A tryptophan, in a loop just past a short strand, marks the binding site on this target, a portion of NACHT, LRR and PYD domains-containing protein 1 from Durocryptodira turtles. The binder is a 63-residue miniprotein. Every structure shown, and every gain, loss or tie, is a computational estimate rather than a measurement.

Target: MPFQSVEFSKNQISELSLKWCRVTAAACGDLTGLLITSQSLTEMDLGGNDLGDDGVRWALCVGLKRPYCKLQKLELESCRVTAAACGDLAAVLTTSQSLTELNLAFNSVGDSGARLLCEGLKHPNCKLQKLNLKYVSITEEMRAELDAVKDRKPDLVIQIR

Starting binder: QRARAFAYIRFKFDDGSNPEDFKKEAEEEIREILKAIGFDDFSSISKVFVRVNKDSIEFYFRK

This is the structural model for those sequences.
Amino acid sequence: MPFQSVEFSKNQISELSLKWCRVTAAACGDLTGLLITSQSLTEMDLGGNDLGDDGVRWALCVGLKRPYCKLQKLELESCRVTAAACGDLAAVLTTSQSLTELNLAFNSVGDSGARLLCEGLKHPNCKLQKLNLKYVSITEEMRAELDAVKDRKPDLVIQIR
Amino acid sequence: QRARAFAYIRFKFDDGSNPEDFKKEAEEEIREILKAIGFDDFSSISKVFVRVNKDSIEFYFRK
């Protein structure tokens, strides 16, 4: 496998979008390898792939928490993410030094998932600037809790409607 | 535009390299990356468009 014989990949790929590409939870392990090793990748879009909670928790979040990870924007729209992965995603929000945008639109994370994310957003180490939570099955009470976070972090955009 | 593609990959050259010189290598790397992550069915891709910019190469994959 000589695609890197001239060290091309060392500093080159900057954005990867594989929307609706039938990427599975099993493939997320290889994606984690890319997240850990790449110094140039800043944006990844995996929207529309059935990653499930296992792909997100045990692969992507593991990679995203590594200090070496440079990813700035992660899109996981319609990836079958539930509340079960939101604790690990919240941990990413409190540890990542690079992630500024997260899209979880069209994932039924519910109030319990959104509340975990909300706690992560409040953490002083959270660098996130945009969170998309459109169509994630939350109540008006949970929307009010999310809106209140903006009082602490006026530059944070949370899309809930 | 990227909104019209289902897959998209960008390579950026911050060291002053001419991106055109690496087009073939970028194509080979794309194949290896997609293969490594378990995506090796290219039959759903009807068109690949390549855009070469001053400091980047962009690959757009359409159905």

The binder's first strand pairs with the target's through backbone hydrogen bonds, while its first helix lies against nearby side chains. Each variant swaps binder residues in the incumbent, the best design so far.

The first variant is R10Y+F11I+F13L. On the pairing strand, R10 forms a salt bridge with target E15 and F11 touches target Q12 and I13; F13, just beyond, also meets Q12. Computed binding drops sharply. No reliable complex emerges, so the cause cannot be traced.

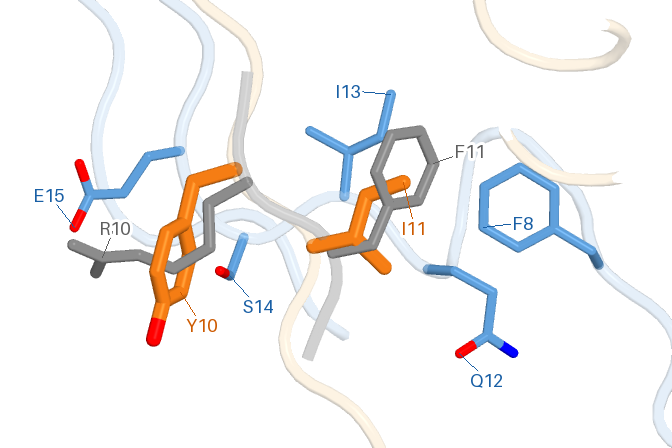
R10Y and F11I near target Q12, I13 and E15, with old side chains gray, new ones orange and target residues blue. The close-ups each come from a single predicted structure, whose polar contacts are dashed; the text counts only contacts that most of the models share.

E32K reverses the charge of a helix residue resting on target M1. The variant is predicted to bind better and becomes the incumbent. K32 only grazes target V6, E7 and F8, but binder I33 gains target L16 and binder A36 gains target D30. The lysine may help the helix settle near these acidic residues.

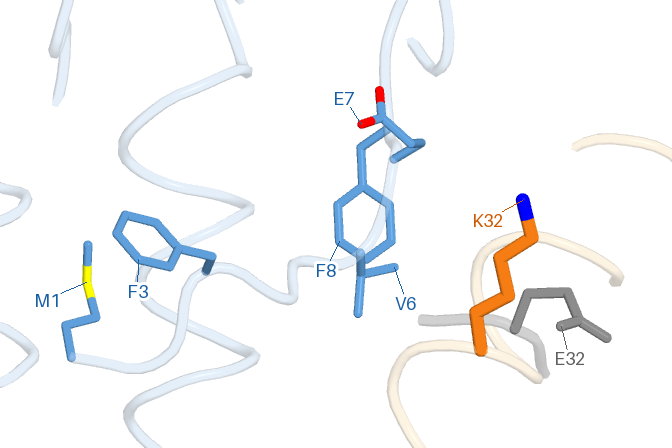
E32K with target M1, V6, E7 and F8.

R2Y+A7T+R10Y+I33W replaces both arginines bridging to target E15, a strand alanine skimming target S17 and L18, and a helix isoleucine against target F8 and L16. It is far inferior by the score, with no dependable pose. Lost charge pairing or crowding by tryptophan could be responsible.

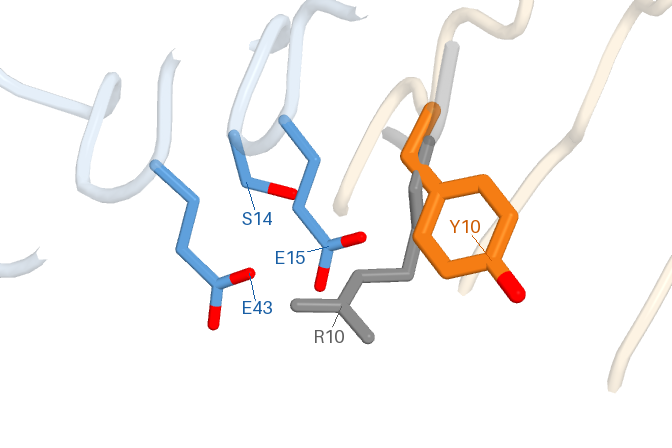
R10Y with target S14, E15 and E43.

F6Y+R10Q+F11M+K12L alters strand residues facing target C21, E15, I13 and Q12, respectively. Computed binding goes down. The backbone bonds at positions 10 and 12 survive, but neutral Q10 gives up the salt bridge, and in the shifted pose the helix loses target L16 and D30. Either loss may contribute.

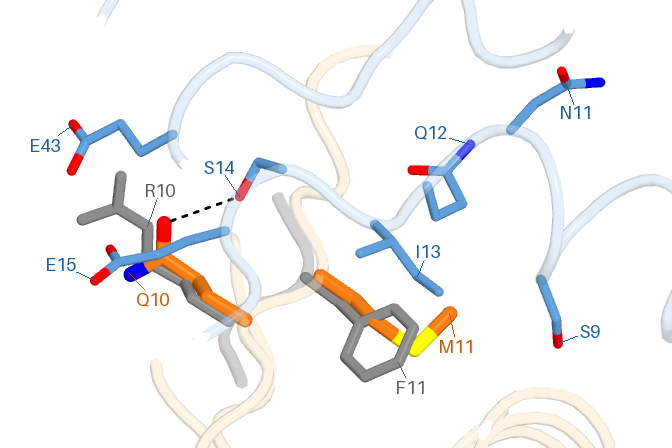
R10Q and F11M near target Q12, I13, S14 and E15.

In A3P+A7V+A36V+I37V, loop residue A3 starts without a steady partner and A7 hardly reaches the target. On the helix, A36 meets target D30, and I37 meets target L18, V23 and L31. Computed binding goes up, and all four swaps are kept. The pose shifts: P3 lies against target W20, V7 against target L18, and binder F11 and F13 reach target F8. This added nonpolar contact plausibly outweighs the loss of R10's salt bridge.

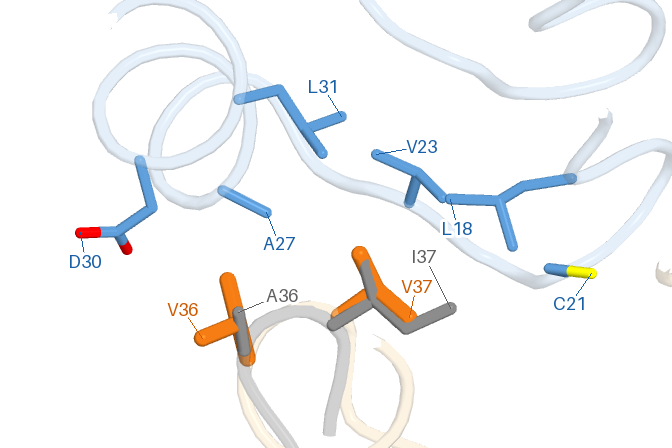
I37V and A36V among target L18, V23, D30 and L31.

V7G+Y8H+F11Q changes strand residues that cover target L18 (V7), E15 (Y8), and F8, Q12 and I13 (F11). The result is predicted to bind much worse. G7 loses L18, and binder positions 11, 13 and 22 all leave target F8. The salt bridge returns but apparently cannot repay the lost hydrophobic packing.

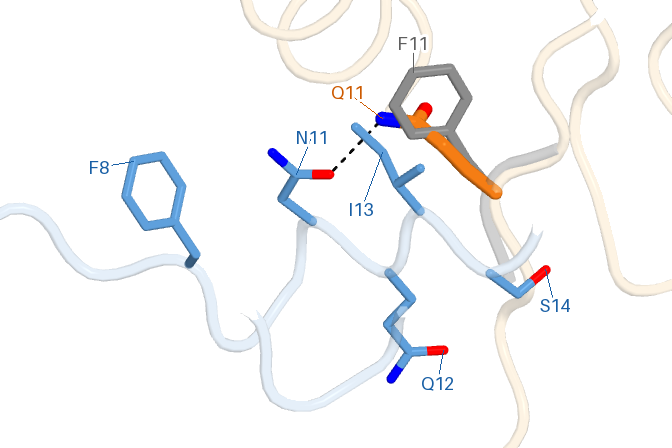
F11Q beside target F8, Q12 and I13.

F11M+E25G+A26E replaces one strand residue and two helix residues, all touching target F8. This variant is inferior by the score. None of the replacements holds that ring, and binder F22 loses it too, suggesting that its burial matters. Glycine may also weaken the helix.

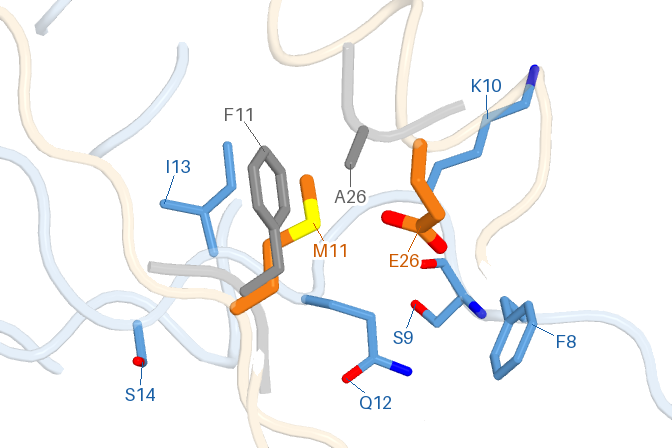
F11M and A26E near target F8, Q12 and I13.

Next comes F6E+R10K+S17Q+V50T. F6 rests on target K19 and R10 on target E15, while S17 and V50 have no steady partners. It proves superior by the score and takes over as incumbent. K10 restores the E15 salt bridge, a likely contributor, although no swap is isolated. E6 keeps only the backbone bond to K19.

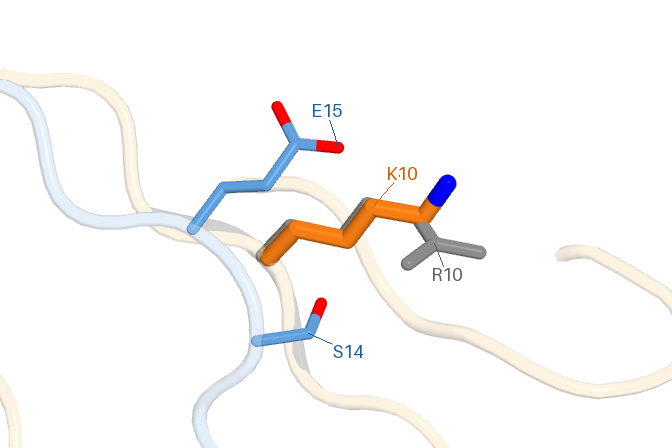
R10K with target S14 and E15.

Y8F+F11Y+F22L+F39W varies four aromatics: Y8 at target E15, F11 at target Q12 and I13, F22 in the helix at target F8, and F39 in a loop at target C21. Computed binding falls. Positions 8 and 11 keep their partners, but W39 scarcely reaches C21, and L22 and F13 both lose target F8. Leucine may be too short to replace the ring.

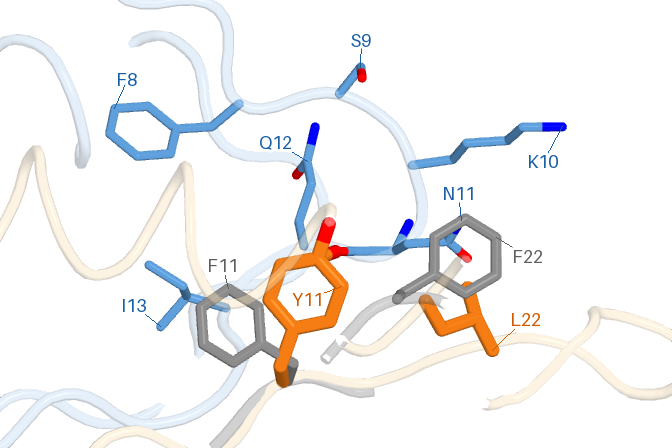
F11Y and F22L near target F8, Q12 and I13.

In E6A+K12P+Q17I+F39I, the outgoing E6 and K12 make backbone bonds to target K19 and Q12, Q17 brushes Q12, and F39 touches target C21. Computed binding goes far down. A6 keeps its bond, but P12 does not, as expected of a residue with no amide hydrogen. The strand's end probably frays, since neighboring F13 loses both partners. I39 also misses C21.

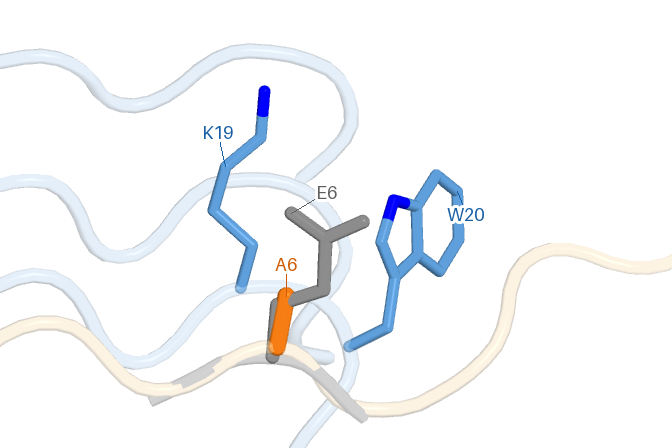
E6A beside target K19 and W20.

E6W+Y8N+I9V+E25I involves residues contacting target K19 (E6), E15 and S17 (Y8), I13 and L16 (I9), and F8 (E25). It is predicted to bind worse. The backbone pairing holds, yet N8 loses E15 and V9 loses L16, so the smaller side chains seem to leave the target strand poorly covered.

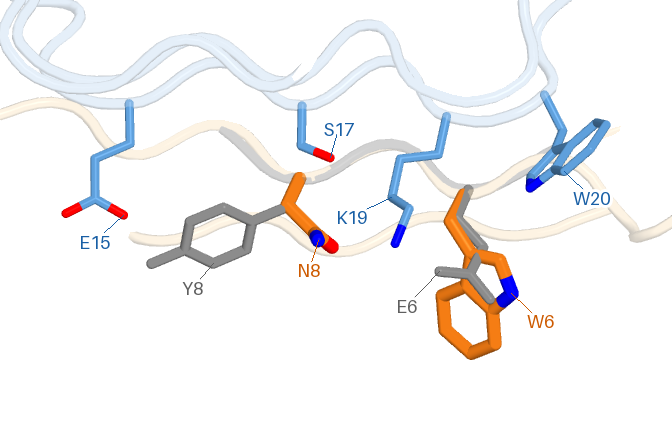
E6W and Y8N along target E15, S17, K19 and W20.

D14E lengthens a loop residue with no steady target contact. Computed binding is essentially unchanged, and the incumbent stays. E14 likewise finds no partner, which fits a neutral swap.

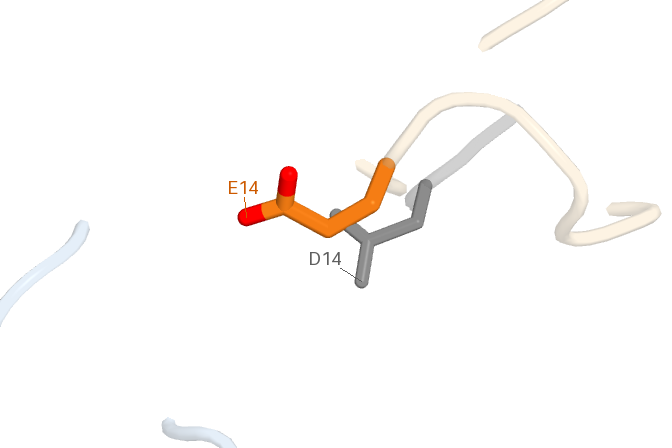
D14E, with no target residue close enough to draw.

In E25Q+F42E+F61L, only E25 starts with a steady contact, to target F8. The variant is predicted to bind better and becomes the incumbent. Q25 just brushes F8, the other two remain off the interface, and binder V37 trades target V23 for L18. These contacts do not explain the gain.

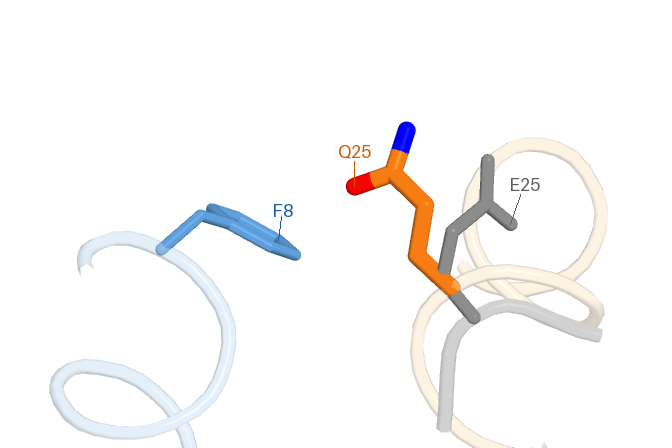
E25Q beside target F8.

F22L+Q25M+V37Y+F39L changes F22, against target F8, and Q25, grazing it, along with V37 at target L18 and C21 and F39 at C21. By the score, it is inferior. M25 reaches F8 and binder E6 gains a salt bridge to target K19, but L22 again loses F8. Binder I33 also leaves target L16, perhaps because bulky Y37 displaces the helix.

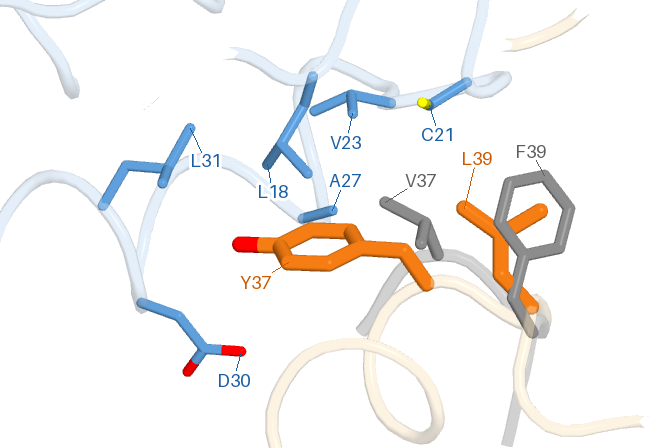
V37Y and F39L near target L18, C21 and V23.

E6I+F22W+E29P+I33F alters the strand partner of target K19 and helix residues touching target F8, S9 and L16, respectively. Computed binding goes down steeply. F33 reaches target F3, L16 and L18, but W22 and F13 lose target F8. Proline probably distorts the helix as well.

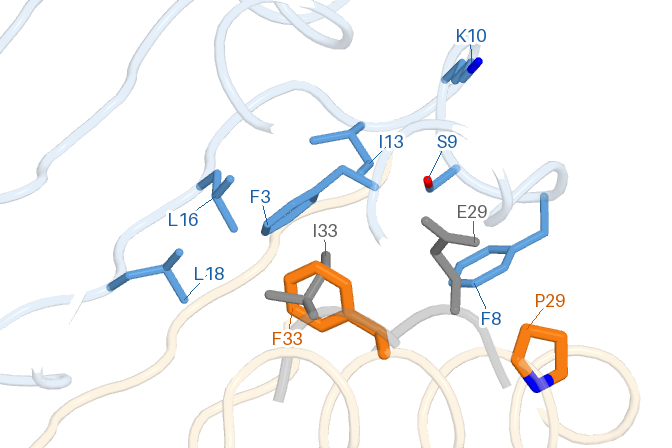
I33F and E29P near target F3, F8, S9, L16 and L18.

E6M+F22V+I33F+F39E swaps the residues at target K19, F8, L16 and C21, in that order. It is predicted to bind far worse. F33 gains hydrophobic neighbors and E39 bridges to target R22, but the pose shifts, and V22 and F13 lose target F8. The larger residue at 33 may be prying the original packing apart.

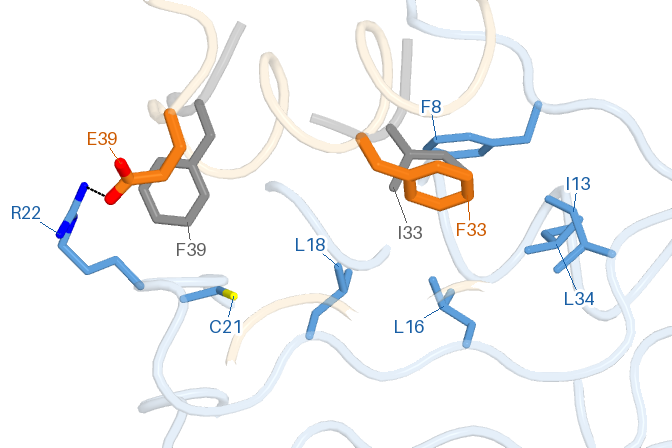
I33F and F39E near target F8, L16, C21 and R22.

The overall best design carries E32K, A3P+A7V+A36V+I37V, F6E+R10K+S17Q+V50T and E25Q+F42E+F61L. It is predicted to bind far better than the start, with a confidently modelled interface.

Final binder: QRPRAEVYIKFKFDDGQNPEDFKKQAEEEIRKILKVVGFDDESSISKVFTRVNKDSIEFYLRK

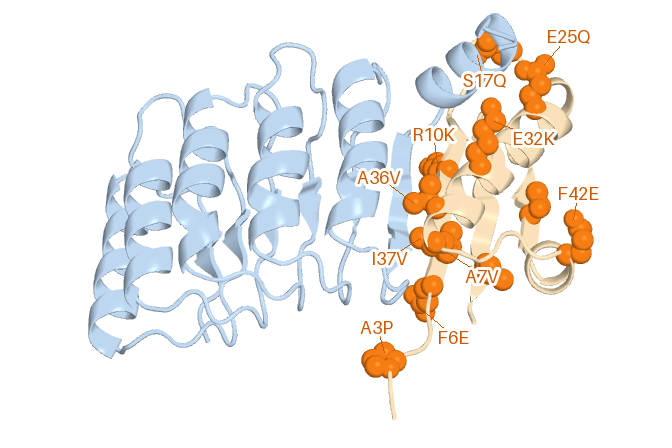
The final complex, target pale blue and binder pale orange, with side chains that differ from the start as orange spheres.

The predictions favor a binder whose strand, at positions 6, 8, 10 and 12, keeps its backbone bonds to the target stretch from Q12 to K19. Along it, they favor valine at 7 for target L18, an aromatic at 8 and lysine at 10 for target E15, isoleucine at 9 for target I13 and L16, and phenylalanine at 11 for target Q12 and I13. Binder F13 and F22 cover target F8, while P3 and F39 meet target W20 and C21. On the helix, aliphatic I33 and V37 suit target L16 and L18, and lysine is preferred to glutamate at 32.

Most of these preferences are inferred from combined swaps, with E32K the only isolated gain. With that caution, the predictions argue against tyrosine at 10, proline or glycine in the contacting strand and helix, aromatics at 33 or 37, and replacing the phenylalanines at 11, 22 or 39.